# Nanobody variants against a bacterial pyridoxamine 5'-phosphate oxidase N-terminal domain-containing protein

Target sequence: MAPGWAWIEKELWCATYEATDKVAQLRKVPYAEYCFCNKDGLHVRIAGGCTISSDNADKLRLYEANAGLKDHIDDPALPEYVVIRLKPESIRLMNPPDLAYQNIKPE

Starting nanobody, numbered sequentially along the chain: EVQLVESGGGLVQTGDSLRLSCAASGSNVDYLPVAWFRQAPGKQRELVARVSGSGSTYYADFAKVRFTISRDTAKQTVYLQMSSLRPEDTAVYYCAVDYDFPYYWGQGTQVTVSS

Computed backbone of the complex, before any changes:
Amino acid sequence: MAPGWAWIEKELWCATYEATDKVAQLRKVPYAEYCFCNKDGLHVRIAGGCTISSDNADKLRLYEANAGLKDHIDDPALPEYVVIRLKPESIRLMNPPDLAYQNIKPE
Amino acid sequence: EVQLVESGGGLVQTGDSLRLSCAASGSNVDYLPVAWFRQAPGKQRELVARVSGSGSTYYADFAKVRFTISRDTAKQTVYLQMSSLRPEDTAVYYCAVDYDFPYYWGQGTQVTVSS
Repeated sequence: MAPGWAWIEKELWCATYEATDKVAQLRKVPYAEYCFCNKDGLHVRIAGGCTISSDNADKLRLYEANAGLKDHIDDPALPEYVVIRLKPESIRLMNPPDLAYQNIKPE
Repeated sequence: EVQLVESGGGLVQTGDSLRLSCAASGSNVDYLPVAWFRQAPGKQRELVARVSGSGSTYYADFAKVRFTISRDTAKQTVYLQMSSLRPEDTAVYYCAVDYDFPYYWGQGTQVTVSS
């Protein structure tokens, strides 16, 4: 799970660097699925269409919403810092005892 | 895969200068942030300096005057130039690349400053 995310206006916003292979792939096929896993083995997968924002207002908003970003990014205006904005289309939950994903409507 | 190799550490005397090198290899590492951290025995690892993918630099307060971070993209190497070294600078110095927010760490290089 990548640190540097937050829920903003019913979207999942994720910080990333322009130079990564992930961004190159998203610019070609703008769809992603993020997986979050706790230590008990619960998996949450959030999938949907994405946009990549270089807008400094978006970048600052995420930077202030996630304090951990300050450990990595010194100036939220740096051009290499960009924001992936994912609109959830599906949310799936799997608890290891259930051995099955459960669909949860995005809020 | 990202690979990092630090070098340049050693035993020096108070007041000496030393240049640490971090050779980095891997896809697109030239455009990713690279940082130097240090860890003294019994203490937490602390940031010394960072150079961003675009070349902007950041320094911890203790390093602002005496240390300089730089990047040579032609050699895929990041340097930490340390001057006016003091015994309290004694630590293992780690190079780290920020590949989308997990740092990938080198093995570290020991710097020991005697009085």

All structures are predicted, and each binding outcome is computed from them rather than measured.

1. The first variant changes Asn28 to Tyr and Asp98 to Arg, and predicted binding is much weaker than for the starting baseline. No reliable complex emerges. In the baseline, Asn28 in CDR1 hydrogen-bonds to the backbone of target Ala19, and Asp98 in CDR3 to target Tyr17 and His72. Larger side chains probably cannot reproduce these short polar links.

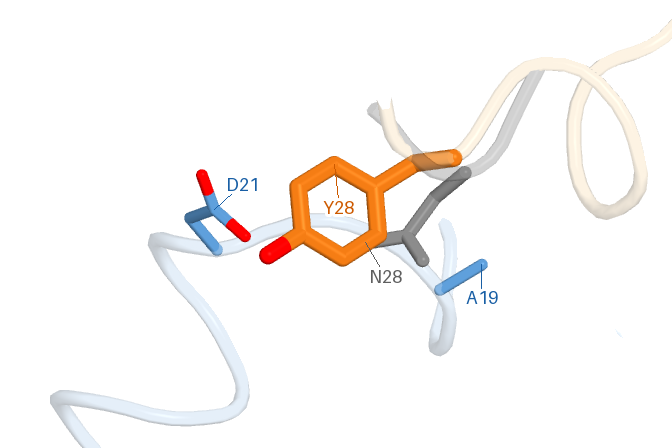
Asn28 to Tyr, overlaid on the baseline pose near target Ala19 and Asp21, with the old side chain gray, the new one orange and target residues blue. Dashes in these pictures mark polar contacts in a single prediction; only those that persist from model to model count as bonds in the text.

2. Pro33 to Leu, Tyr58 to Lys and Phe101 to Gly together give much weaker predicted binding. The pose is uncertain. Baseline Pro33 rests on target Tyr17 and Tyr58 on target Asp74, while Phe101 lies against target Pro3, Ala15, Thr16, Tyr17, Leu69, His72 and Ile73. Glycine would leave that largely nonpolar pocket empty, a likely but unisolated cost.

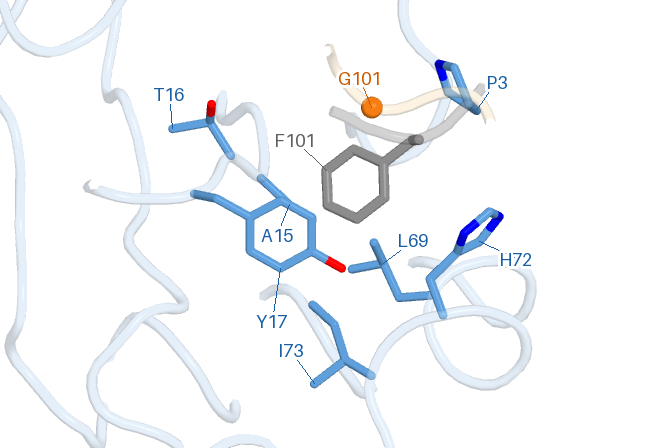
Phe101 to Gly, overlaid on the baseline pose among target Ala15, Tyr17, Leu69, His72 and Ile73.

3. With Asn28 to Thr and Asp98 to Glu, predicted binding is again much weaker. The nanobody cannot be placed reliably. Glutamate keeps the charge but is longer, so the bonds to target Tyr17 and His72 may depend on exact reach. Position 28 also changes in both Asp98 variants, however, and could be responsible.

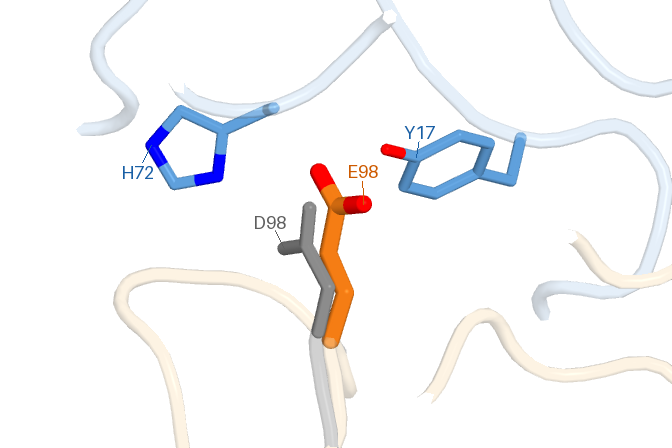
Asp98 to Glu, overlaid on the baseline pose beside target Tyr17 and His72.

4. Ser27 to Arg with Pro33 to Tyr weakens predicted binding. The new contacts are unresolved. Ser27 only grazes target Asp21, and any attraction arginine offers there does not rescue the pair. Replacing Pro33 may disturb the shape of CDR1 against target Tyr17.

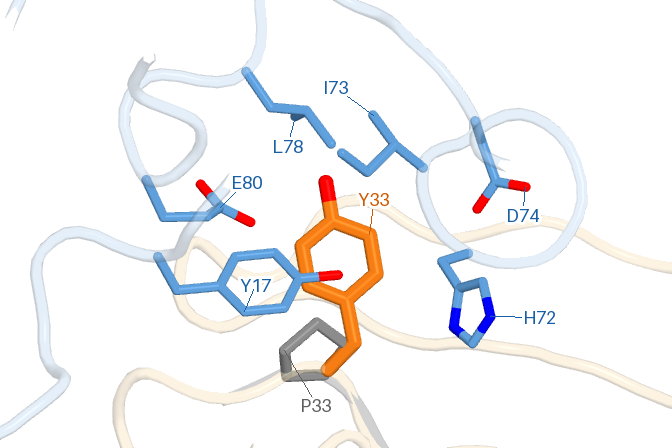
Pro33 to Tyr, overlaid on the baseline pose near target Tyr17, His72 and Ile73.

5. Changing Leu32 to Arg and Arg50 to Phe makes predicted binding much weaker. No dependable arrangement is found. Baseline Leu32 touches target Tyr17. Arg50 in CDR2 lies against target His72, hydrogen-bonds to the Asp71 backbone and forms a salt bridge with Asp74. Phenylalanine can supply neither polar interaction, and arginine at 32 introduces charge at a nonpolar contact.

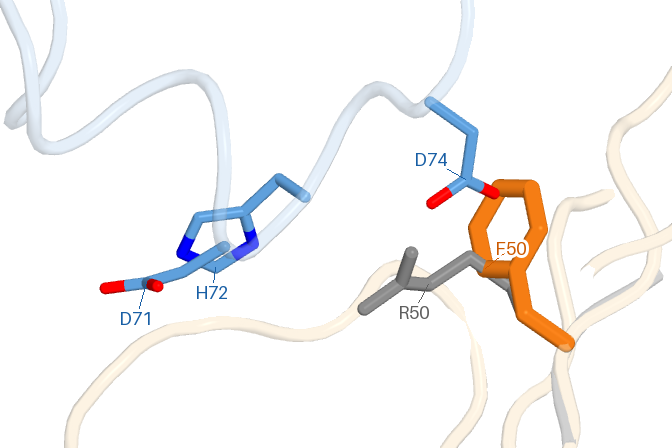
Arg50 to Phe, overlaid on the baseline pose beside target Asp71, His72 and Asp74.

6. For Ser52 to Thr, Ser54 to Arg and Phe101 to Met, predicted binding is stronger, and this variant becomes the baseline. Thr52 keeps the hydrogen bond to target Glu80. Arg54 gives up serine's side-chain bond to Glu80 but retains the backbone one and adds a salt bridge to target Glu18. Met101 occupies the pocket, losing target Pro3 and Thr16 but gaining a hydrogen bond from its backbone to His72. Elsewhere, Asn28 switches its bond from target Ala19 to Asp21, Leu32 leaves Tyr17, and Gly53 loses a bond to Glu80. Positive charge plausibly suits this acidic patch, though no mutation is isolated.

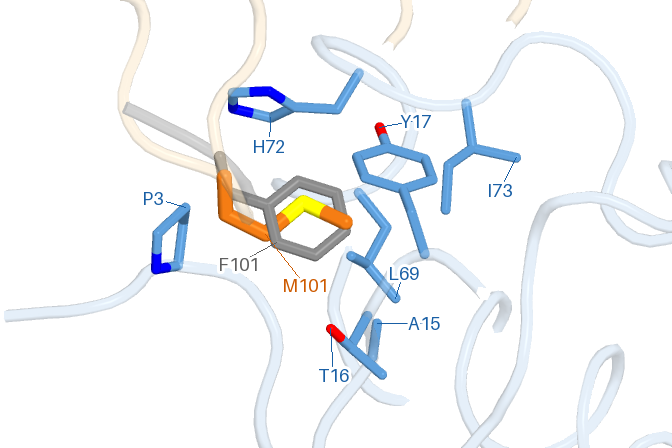
Phe101 to Met among target Ala15, Tyr17, Leu69, His72 and Ile73.

7. Ser27 to Asp, Pro33 to Ala and Thr52 to Glu leave predicted binding much weaker. The complex is poorly defined. In the baseline geometry, Glu52 would put an acid in place of a hydrogen-bond partner of target Glu80, and Asp27 would sit near target Asp21. Repulsion may therefore compound the loss of proline.

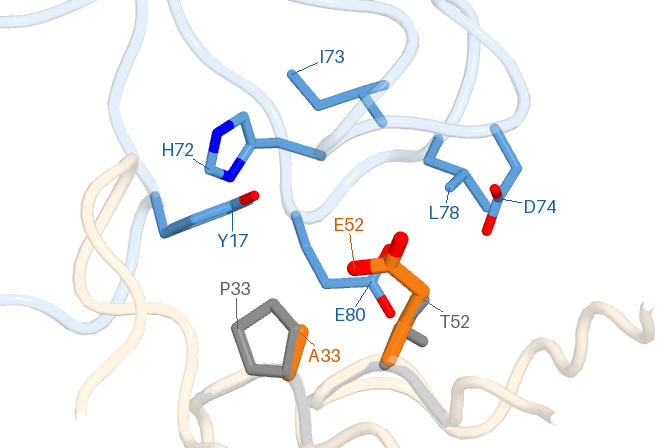
Thr52 to Glu and Pro33 to Ala, overlaid on the baseline pose near target Tyr17, Leu78 and Glu80.

8. Combining Ser56 to Tyr with Tyr58 to Asp yields weaker predicted binding. Where serine only brushes target Leu78, Tyr56 covers Leu78 and Pro79. Asp58 still touches target Asp74 but brings like charges together. Arg50 loses its salt bridge to Asp74 while gaining a bond to the His72 backbone, and Thr52 reaches Leu78. Arg54 and Met101 lose target Pro79 and Ile73, respectively. The losses apparently outweigh the gains in this setting, without singling out either mutation.

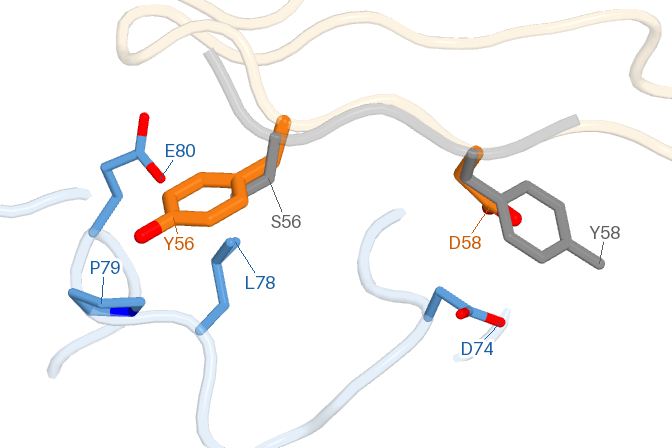
Ser56 to Tyr and Tyr58 to Asp beside target Asp74, Leu78 and Pro79.

9. Val34 to Met, with the reversions Arg54 to Ser and Met101 to Phe, weakens predicted binding. Neither residue at 34 contacts the target consistently. Ser54 recovers its side-chain bond to target Glu80, but the Glu18 salt bridge disappears. Phe101 regains target Thr16 and lacks the backbone bond to His72, and Asn28 releases Asp21. This suggests that Arg54, Met101 or both contribute in variant 6, although Met34 could act indirectly.

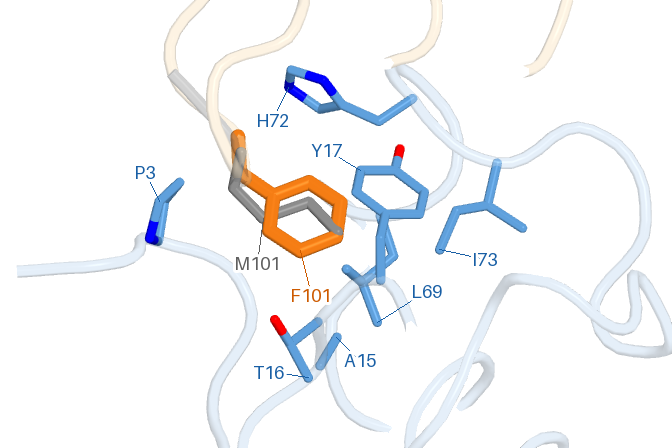
Met101 to Phe among target Thr16, Tyr17, Leu69 and His72.

10. After Gly53 to Lys and Arg54 to Thr, predicted binding is much weaker. The placement is unreliable. Threonine cannot replace the salt bridge to target Glu18. Lysine might seem suited to the nearby target Glu80, but this CDR2 turn may need the small size or backbone freedom of glycine.

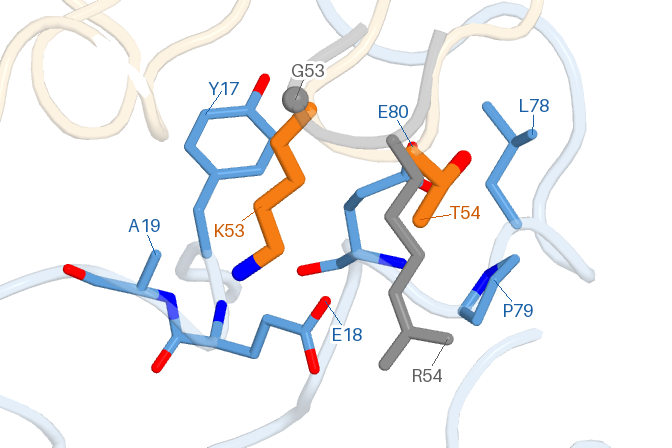
Arg54 to Thr and Gly53 to Lys, overlaid on the baseline pose near target Glu18, Pro79 and Glu80.

11. Asn28 to Met and Tyr58 to Glu produce much weaker predicted binding. No trustworthy pose results. Methionine lacks the amide that bonds to target Asp21, which may matter. Glu58 would replace a ring with an acid beside target Asp74, but its share of the effect is unknown.

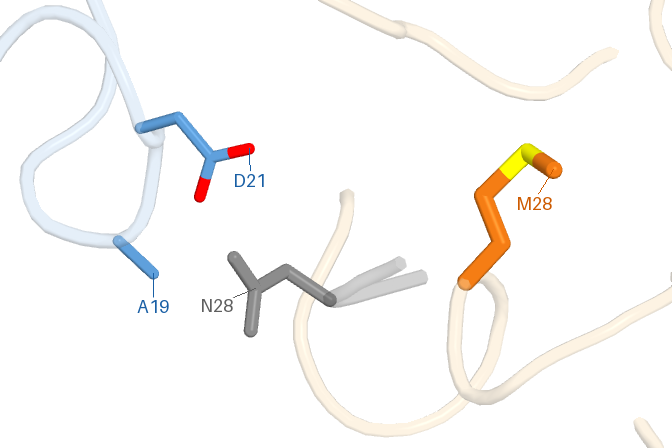
Asn28 to Met, overlaid on the baseline pose near target Ala19 and Asp21.

12. With Arg50 to Asn, Thr52 to Asn and Asp100 to Val, predicted binding is much weaker. The interface is unresolved. Baseline Asp100 hydrogen-bonds to target Thr16 and pairs with Lys22, and a valine side chain can do neither. Asn50 is probably too short to match arginine's reach to the target Asp71 backbone, and Asn52 may misalign the bond to Glu80.

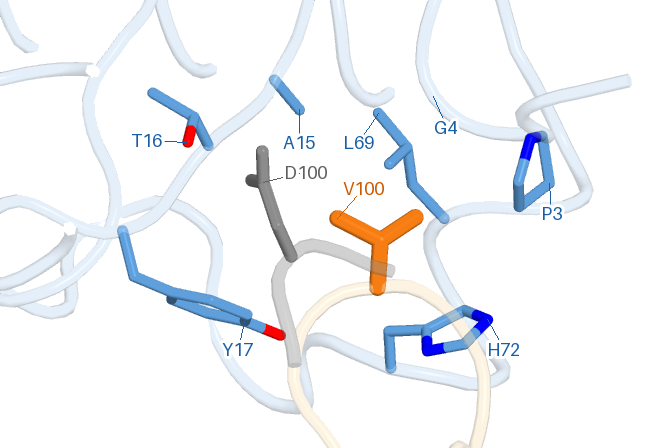
Asp100 to Val, overlaid on the baseline pose near target Ala15, Thr16 and Tyr17.

13. Gly53 to Ala, Tyr58 to Trp and Tyr103 to Trp make predicted binding much weaker. The modelled geometry is doubtful. Baseline Tyr103 in CDR3 leans on target His72 and hydrogen-bonds to the Asp71 backbone, probably through the hydroxyl that tryptophan lacks. All three mutations add bulk, so crowding is also possible.

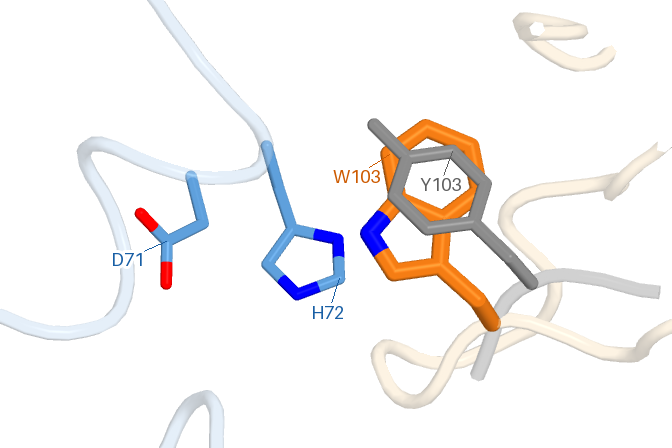
Tyr103 to Trp beside target Asp71 and His72.

14. Tyr31 to Val with Tyr58 to Asp strengthens predicted binding, and both enter the baseline. Tyr31 touches target Ala19, whereas the smaller valine meets both Ala19 and Thr20. Asn28 now settles against target Thr20 and Asp21, shifting its hydrogen bond to the Asp21 backbone. As in variant 8, Asp58 sits near the like charge of target Asp74 and Arg50 loses its salt bridge, so that bridge is dispensable here. A closer CDR1 fit may explain the gain; the contacts show no clear benefit from Asp58.

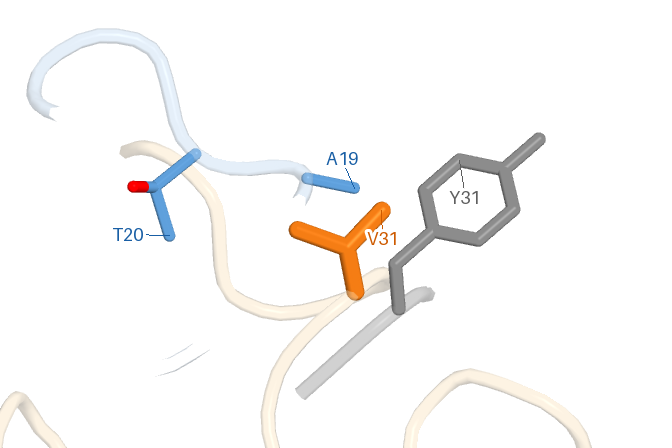
Tyr31 to Val beside target Ala19 and Thr20.

15. For Pro33 to Gly, Thr52 to Arg and Arg54 to Asn, predicted binding is much weaker. No convincing complex forms. Baseline Thr52 touches target Leu78 and bonds to Glu80, and arginine may be too large there despite its complementary charge. Asn54 cannot form the salt bridge to target Glu18, while Gly33 removes the ring that meets Tyr17.

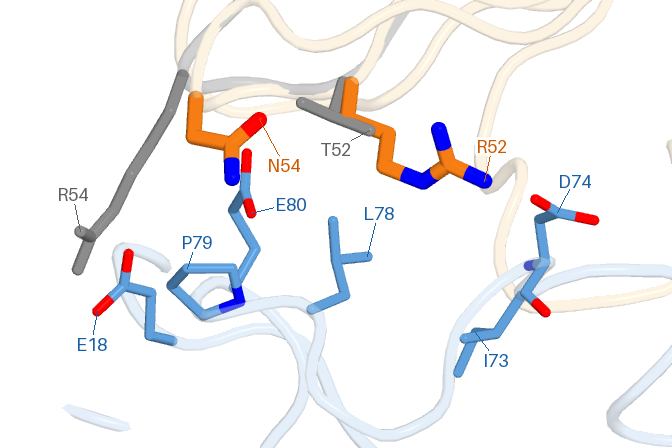
Thr52 to Arg and Arg54 to Asn, overlaid on the baseline pose near target Glu18, Leu78 and Glu80.

16. Ser56 to Tyr and Pro102 to Asp give stronger predicted binding, and both are kept. Tyr56 again turns a marginal contact with target Leu78 into packing against Leu78 and Pro79. Thr52 moves against target Glu80, and Gly53 regains its backbone bond to that residue. Position 102 only skims target His72 before and after, so contacts do not explain any role for Asp102. Tyr56 and Asp58 also occur together in variant 8, which suggests that their value depends on the residues at 31 or 102.

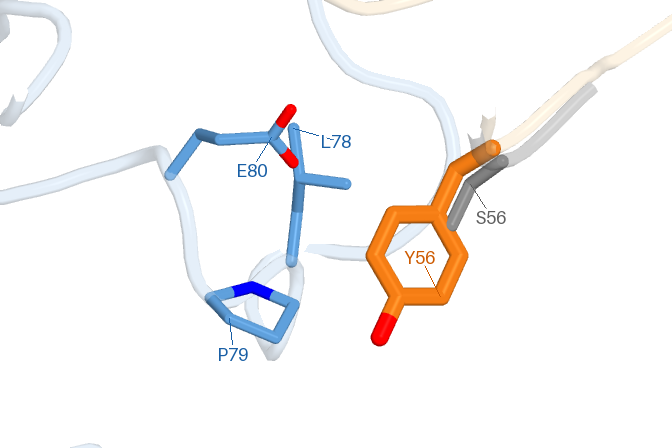
Ser56 to Tyr beside target Leu78, Pro79 and Glu80.

Variant 16 is the best design overall, with a confidently modelled interface and much stronger predicted binding than the start. It carries Val31, Thr52, Arg54, Tyr56, Asp58, Met101 and Asp102.

Final sequence: EVQLVESGGGLVQTGDSLRLSCAASGSNVDVLPVAWFRQAPGKQRELVARVTGRGYTDYADFAKVRFTISRDTAKQTVYLQMSSLRPEDTAVYYCAVDYDMDYYWGQGTQVTVSS

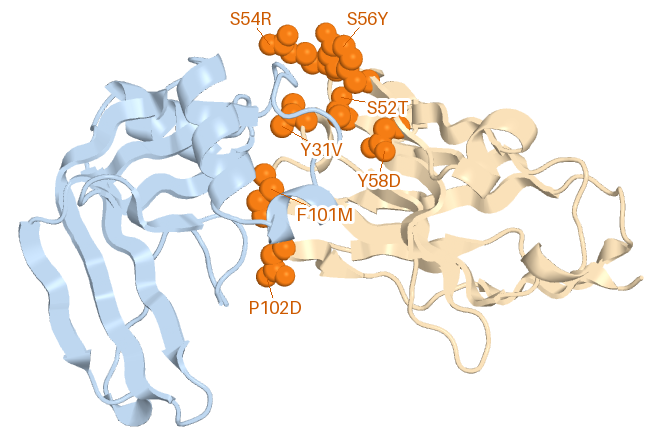
The final complex, with the target pale blue, the nanobody pale orange and side chains that differ from the start as orange spheres.

Every variant changes several residues, so preferences at single positions remain inferences. In CDR3, the predictions favor a sizeable hydrophobic residue at 101, methionine in the best design, between the target's Ala15–Tyr17 strand and Leu69, His72 and Ile73. Polar partners surround it: Asp98 for target Tyr17 and His72, Asp100 for Thr16 and Lys22, and Tyr103 for the Asp71 backbone.

In CDR2, they favor Arg50 reaching the target backbone at Asp71 and His72, a small hydroxyl residue at 52 and Gly53 beside Glu80, and Arg54 pairing with Glu18. Tyr56 can cover target Leu78 and Pro79, and Asp58 is tolerated, both depending on context. In CDR1, they favor Asn28 and a compact Val31 along target Ala19–Asp21, with Leu32 and Pro33 on Tyr17.

The predictions argue against emptying the pocket at 101, lengthening Asp98, placing large charged residues at 52, adding a side chain at 53, or replacing Asn28, Pro33, Arg50 or Asp100. Complementary charge appears useful only where the side chain also fits.